Reading a nanobody interface on a Guyparkeria dehydratase

The target is hydroxymyristoyl-ACP dehydratase from Guyparkeria, or possibly one domain of it, and the binder is a nanobody. Nothing here has been made or measured: all structures and outcomes are computed.

Target sequence: MIDSPQPLAEWTPSPDMPVFRGHFPGNPLLPGAMLIDWAMSAYGDHLANTKAGGSGGADGVTAAPMAVRQARFPAPARPGIPLHLETQPARRGRTRLKVVATPAHGERHVVLDLLLEGQHTDPEATQ

Starting nanobody: QVQLVESGGGLVQPGRSLRLSCAASGYPVESLFMAWYRQAPGKQRELVASIGKYGFTNYADSVKGRFTISRDNGKNTVYLQMNSLKPEDTAVYYCNVLLSDYWGQGTQVTVSS

The two are predicted to dock like this:
């Protein structure tokens, strides 16, 4: 439920996902690498929907890929708990993505804090 | 610099399959967050499928169970296997490195009787 800033995307990992059988028996947790891959996909989808990106070069030249500068996992992500993708501007033209777990009982909390460096829709104000 | 070339589109009947290819150069595809997008006439571009650098995939709800994204690191190529095609899948499909400004020319997929 929304008790917080408007999320860019939501995902509730199903308890039936095969990854949970091996990660970990008796203590299912979403892999941190999976959270990163999901967050990047969800942010990419959000940008396409908001017309935030520019067009690629018609000549086939592409800018360098956006870099992950830092990934932190302050708390585990568990199956069945809704996850919200949130973004906030970071200093120096970076983008910070947070994935926030929103359990029905208990406090919302960050499960991924991802700092990205690369392209922006607005001119980087400073370095 | 990353360069991407899409291929494999065409005209097919509903219920049939196509496989799209995205050949990459300049970076190894296993180091990239790769995606397929599509844009139908008069609609906004939408993300269809992605495969992240750690190998996990994500799909739009409208294609889950029908489409599969994969990569072949040896050929530096990403694929979109599209099964059980429907007329609403008709669009230009674009391969993209996520969060980049690069969009190729795309490949047309038309699903029609």

The site comprises the target's helical stretch from A33 to N49, nearby loop residues including T62 to P65, and the strand residue M66. Numbering runs sequentially along each chain, with no antibody scheme. Swaps always refer to the nanobody, whose binding loops are CDR1, CDR2 and CDR3. Each design is built on and compared with the current lead, initially the starting nanobody.

Design 1. What comes of N58S+Y102W? N58 in CDR2 rests against the target's W38 and S41, while Y102 in CDR3 has no steady partner. Result: predicted affinity is about the same, and the lead stands. S58 lets go of the target, while W102 reaches its T62, A64 and P65, so loss and gain may cancel.

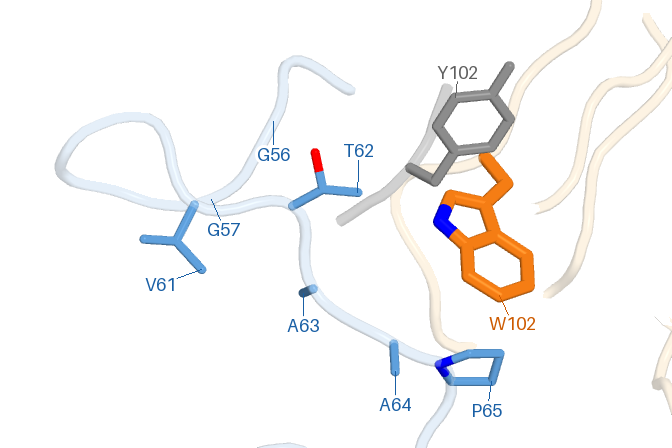
Y102W by target T62, A64 and P65, with the old side chain gray, the new one orange and target residues blue. Only one of the repeated predictions is pictured each time, with dashes for its possible hydrogen bonds; the text follows the consensus of the predictions, so the two can differ.

Design 2. How does N58I+D101G fare, replacing that same asparagine and a CDR3 aspartate with no steady contact? Result: the pair is predicted to be very harmful. No reliable binding arrangement emerges, leaving no contacts to interpret. Branched isoleucine may fit poorly, or glycine may loosen CDR3.

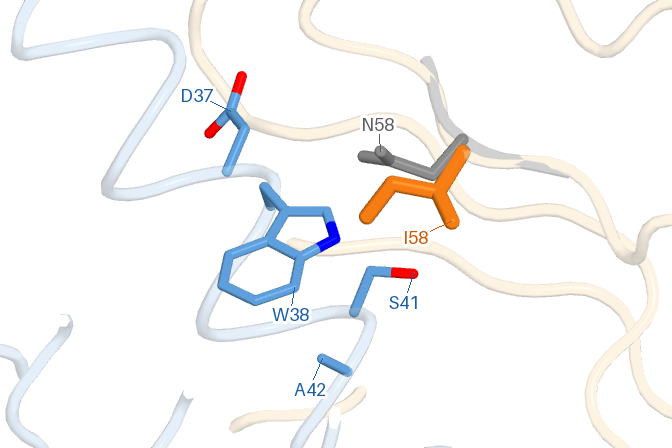
N58I placed on the lead's pose, near target W38 and S41.

Design 3. What about N58M+L98Y, which also changes the CDR3 leucine lying against target M40? Result: the modelled interface deteriorates sharply. The nanobody docks differently, with both new residues meeting target A33. The larger side chains may not fit the original arrangement.

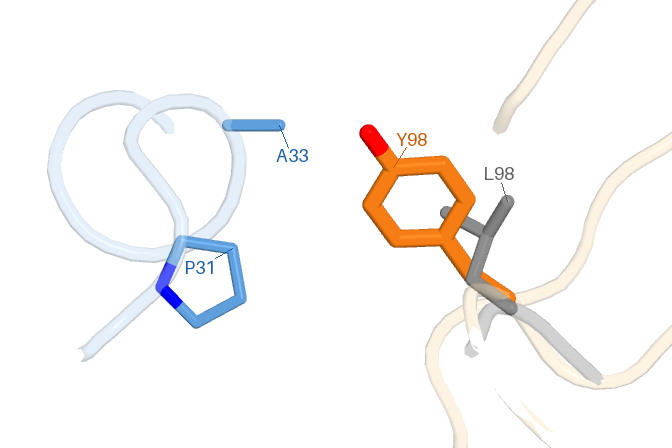
L98Y near target P31 and A33, with the old binder overlaid on the new pose.

Design 4. What does N58Y+L98F do, putting rings where the nanobody touches target W38, S41 and M40? Result: predicted affinity is far lower. The model finds no convincing placement. Rigid rings could be too bulky against the helix, though neither swap is tested alone.

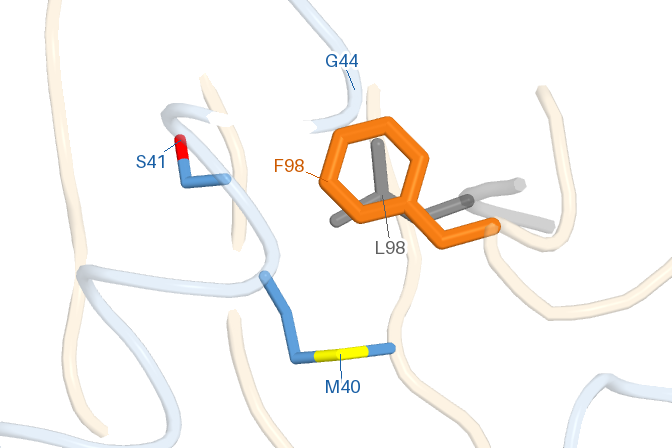
L98F placed on the lead's pose, near target M40, S41 and G44.

Design 5. How does CDR3 take S100R+Y102A, given that S100 only grazes target T62 and Y102 has no regular partner? Result: the modelled interface is much worse, and its geometry is uncertain. The sparse original contacts do not explain this; a change in loop shape is one possibility.

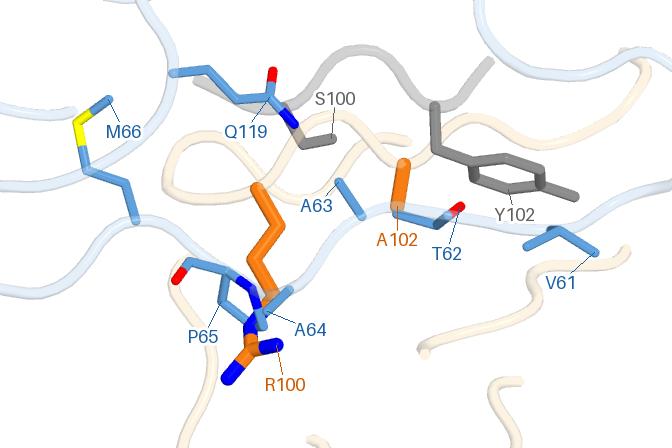
S100R+Y102A placed on the lead's pose, by target V61 to M66.

Design 6. What follows from Y54R+D101T? Y54 in CDR2 covers target A33, I36 and D37, and its backbone hydrogen-bonds to D37; D101 has no steady contact. Result: predicted affinity falls steeply, with no dependable docking. Although arginine could in principle pair with D37, it may be a poor substitute for a ring over the nonpolar A33 and I36.

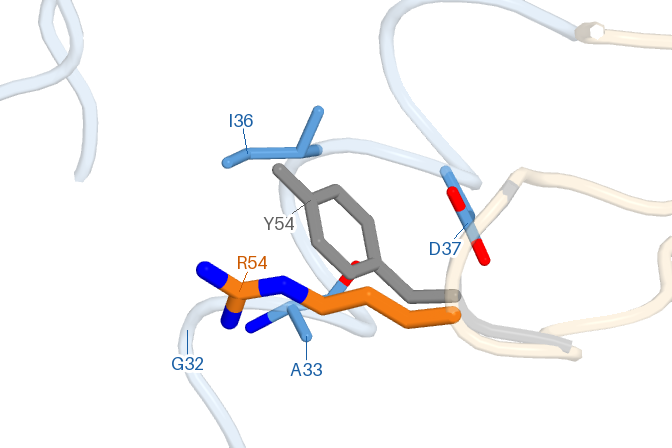
Y54R placed on the lead's pose, near target A33, I36 and D37.

Design 7. What happens with Y54F+L98F, which removes that tyrosine's hydroxyl and enlarges the leucine on target M40? Result: this is predicted to be strongly harmful. The nanobody moves, and F54 meets target A33 and M34 but loses I36 and D37. F98 spreads across M40, S41 and G44, perhaps nudging CDR2 out of place.

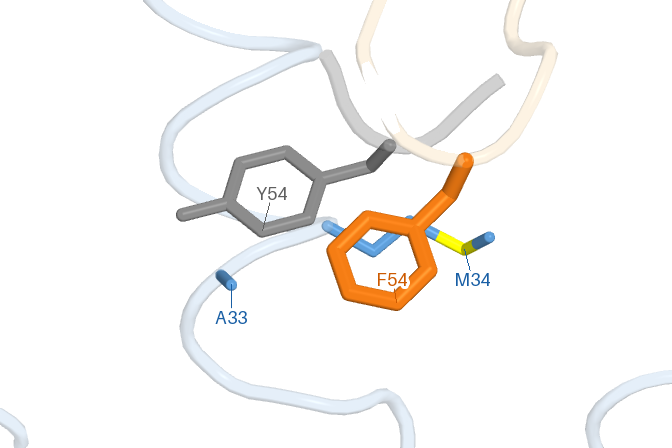
Y54F near target A33 and M34, with the old binder overlaid on the new pose.

Design 8. Where does F56Y+V97W lead? F56 in CDR2 lies against target A33, M34 and D37, with a backbone hydrogen bond to D37, and V97 in CDR3 brushes P65. Result: the modelled interface deteriorates greatly, and no trustworthy pose remains. Either the added hydroxyl or the much larger tryptophan might cause crowding.

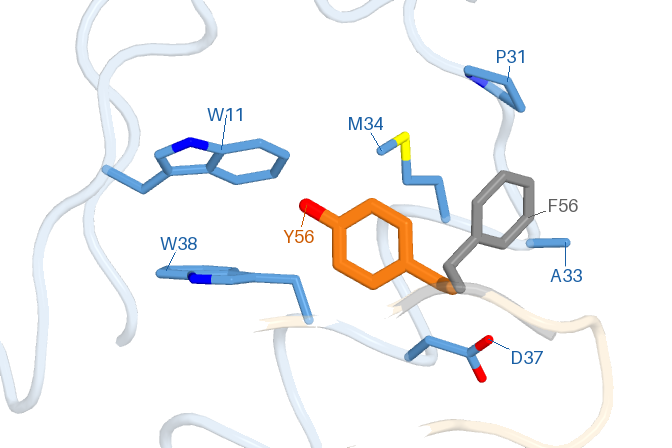
F56Y placed on the lead's pose, near target W11, M34, D37 and W38.

Design 9. How does S31D+F33Y in CDR1 turn out? S31 has no steady contact, whereas F33 touches target I36, D37, M40 and V68. Result: predicted affinity is higher, and this becomes the current lead. D31 stays unengaged, while Y33 gives up I36 and V68 but hydrogen-bonds to D37. The nanobody resettles, its framework Y37 bonding to target D45 and its L98 moving onto S41 and G44. The new polar contacts plausibly help, but the two swaps share the credit.

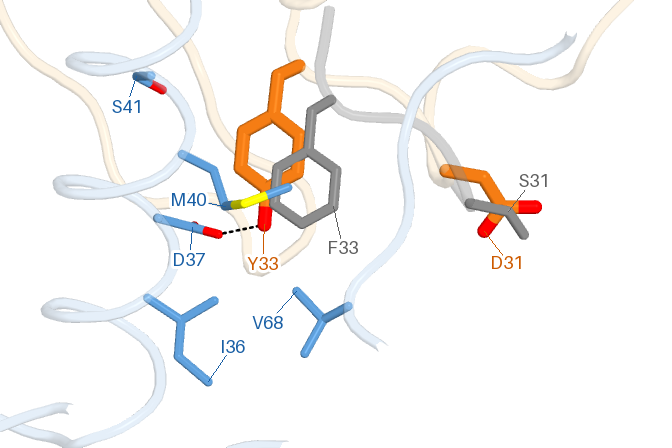
S31D+F33Y near target I36, D37, M40 and V68.

Design 10. On this lead, what is the effect of Y54N+L98Y? Y54 still covers target A33, I36 and D37, and L98 sits on S41 and G44. Result: predicted affinity drops a long way, and the placement is unreliable. Asparagine offers little nonpolar surface, and tyrosine may be too large so close to the helix.

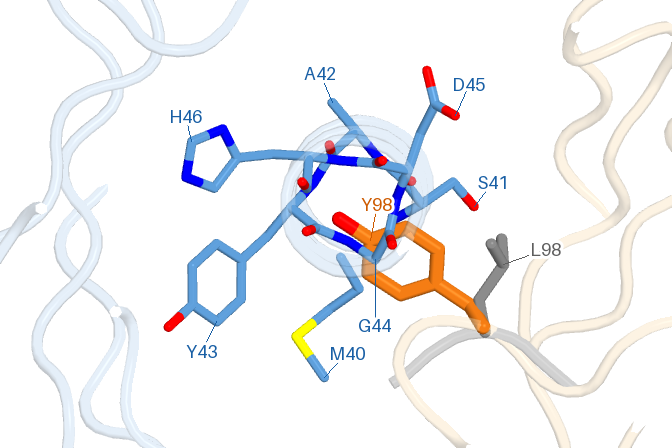
L98Y placed on the lead's pose, by target M40 to H46.

Design 11. What does F56M+Y102N bring? F56 contacts target A33, M34 and D37, and Y102 now hydrogen-bonds to the backbone of T62. Result: the swaps are predicted to be harmless, and the lead is kept. M56 preserves the backbone bond to D37 and touches W11, M34 and W38, while N102 bonds to the backbone of A63. Flexible, nonpolar methionine seems able to stand in for the ring.

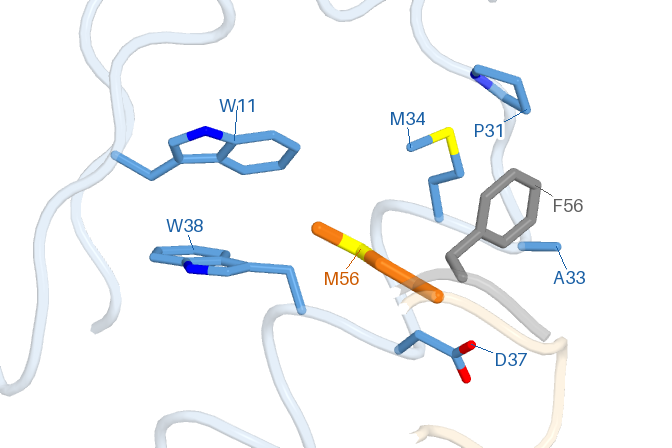
F56M near target W11, M34, D37 and W38.

Design 12. What about Y54M+D101L, replacing the ring over target A33, I36 and D37 and an aspartate that skims S55 and H120? Result: the modelled interface worsens markedly. In the altered pose, M54 keeps only A33 and L101 grazes K51. Nanobody residues 53, 54 and 55 all lose their backbone bonds to D37, suggesting that the tyrosine helps seat this turn.

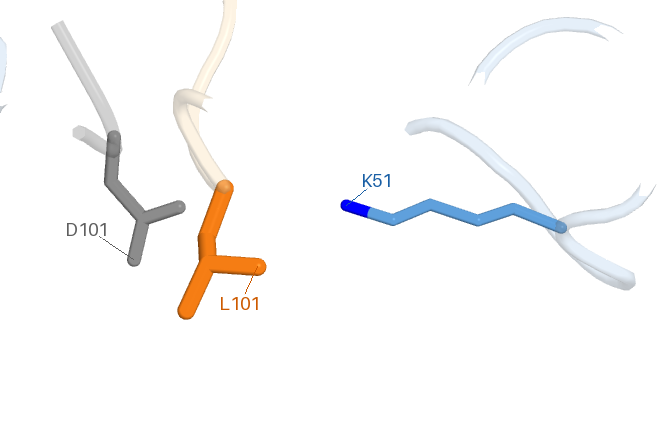
D101L near target K51, with the old binder overlaid on the new pose.

Design 13. How does Y27L+L99Q compare? Y27 in CDR1 touches target P65, and L99 in CDR3 contacts M40, Y43, G44 and M66. Result: predicted affinity is essentially unchanged, so the lead stays. L27 retains P65, and Q99 lies against M40, Y43 and L47 while hydrogen-bonding to the backbone of M40. Position 99 apparently accepts a polar group that finds a partner.

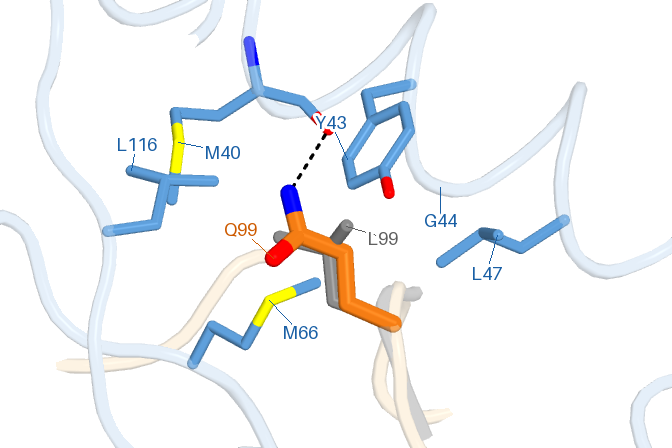
L99Q near target M40, Y43, L47 and M66.

Design 14. What comes of L32Y+L98N, where L32 in CDR1 meets target P65 and L98 meets S41 and G44? Result: the pair is predicted to do substantial harm. The nanobody slides, Y32 loses steady contact, and N98 leaves the helix to bond with the backbone of M66. That bond may be poor compensation, since nanobody Y33 and Y37 lose their hydrogen bonds to target D37 and D45.

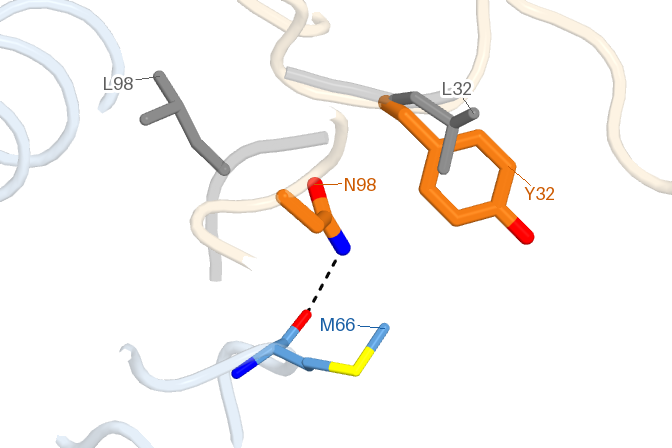
L32Y+L98N with target M66, the old binder overlaid on the new pose.

Design 15. What does Y33N+L99T do? Y33 bonds to target D37 and touches M40, while L99 contacts M40, Y43, G44 and M66. Result: the modelled interface improves, making this the current lead. N33 only brushes D37 and M40, but T99 nestles against L47 and M66 and hydrogen-bonds to the M66 backbone. Nanobody S50 regains a bond to target S41, and V97 settles on P65 as Y27 and L32 leave it. Smaller side chains may let CDR3 seat better, though neither swap is isolated.

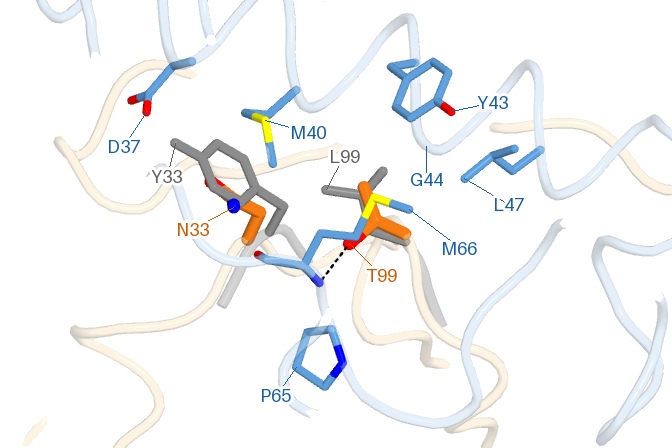
Y33N+L99T near target D37, M40, L47 and M66.

Design 16. How does D101N+Y102L fare? D101 now shares a backbone-to-backbone hydrogen bond with target A63, and Y102 rests on A64 and P65. Result: predicted affinity holds level, and the lead is retained. N101 touches T62 and still bonds to A63, while L102 makes only glancing contact. The negative charge at 101 appears dispensable here.

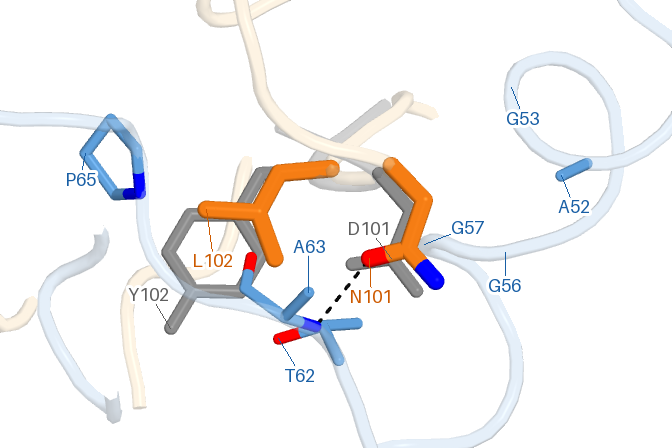
D101N+Y102L near target T62, A63 and P65.

Design 17. What does Y54F+L98F do on this lead, with Y54 on target A33, I36 and D37 and L98 on S41 and G44? Result: predicted affinity is again far lower. Both rings keep those partners, so their own contacts do not explain it. The pose does drift, however, and nanobody D101 loses its backbone pairing with target A63, while S100 leaves A64 and P65.

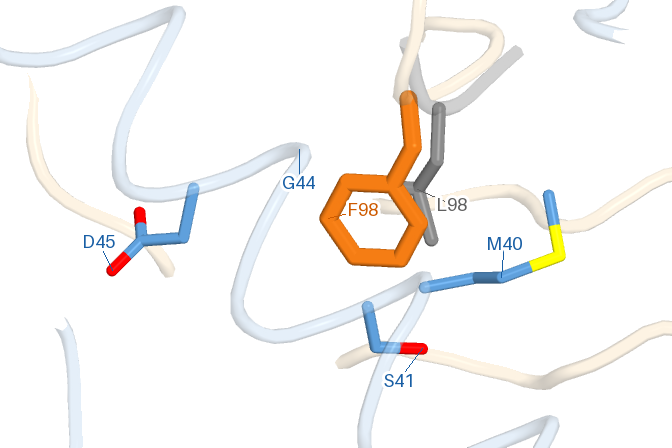
L98F near target M40, S41, G44 and D45.

Design 18. What follows from N58L+Y102V, now that N58 just skims target S41 and Y102 lies on A64 and P65? Result: the modelled interface deteriorates severely, with no credible docking. Every design with a larger or more hydrophobic residue at 58 fares badly, so leucine is a suspect, but valine may contribute.

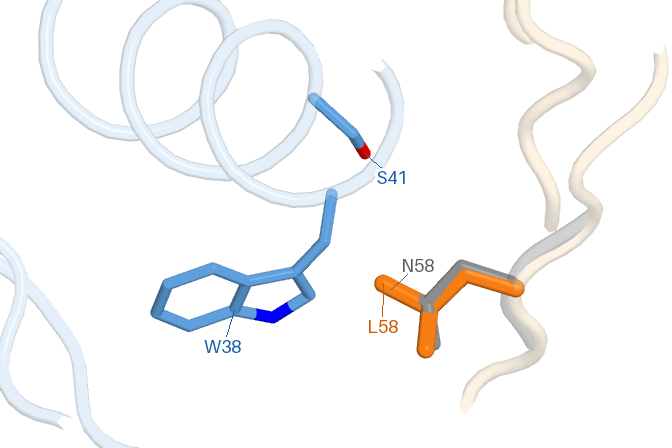
N58L placed on the lead's pose, near target W38 and S41.

Design 19. How does N33F+Y54F turn out, restoring the ring where N33 brushes target D37 and M40 and trimming the tyrosine over A33, I36 and D37? Result: it is predicted to be very harmful, and no pose can be trusted. F33 may no longer suit this lead, or the Y54 hydroxyl may matter in a way the contacts do not show.

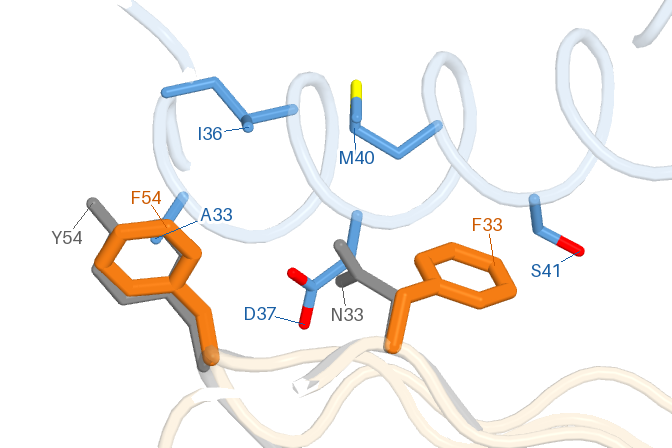
N33F+Y54F placed on the lead's pose, near target A33, I36, D37 and M40.

The best overall is design 15, which carries S31D, F33N and L99T relative to the start. It has higher predicted affinity than the starting nanobody and a confidently modelled interface.

Final sequence: QVQLVESGGGLVQPGRSLRLSCAASGYPVEDLNMAWYRQAPGKQRELVASIGKYGFTNYADSVKGRFTISRDNGKNTVYLQMNSLKPEDTAVYYCNVLTSDYWGQGTQVTVSS

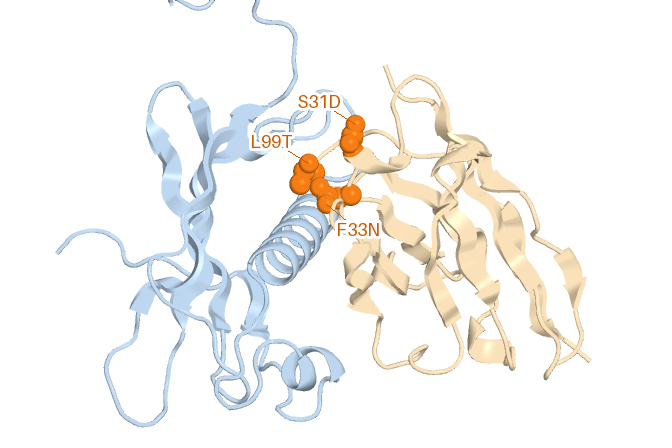
The final complex, with the target pale blue, the nanobody pale orange and side chains that differ from the start as orange spheres.

What does this target want? The predictions favor a CDR2 turn whose backbone, from K53 to F56, hydrogen-bonds to target D37. Tyrosine at 54 covers target A33 and I36, and nonpolar phenylalanine or methionine at 56 covers M34. Further along the helix, the nanobody's S50 bonds to target S41, Y37 to D45 and R45 to the backbone of A48.

In CDR3, they favor leucine at 98 against target S41 and G44, and small, polar threonine at 99 beside L47 and M66, accompanied by asparagine at 33. Aspartate or asparagine at 101 bonds to target A63. Position 102 is more permissive, accepting tryptophan, asparagine or leucine.

The predictions argue against replacing Y54 or L98, putting large or hydrophobic residues at 58, and combining S100R with Y102A or F56Y with V97W. Because every swap comes with a partner, these preferences are inferences from pairs.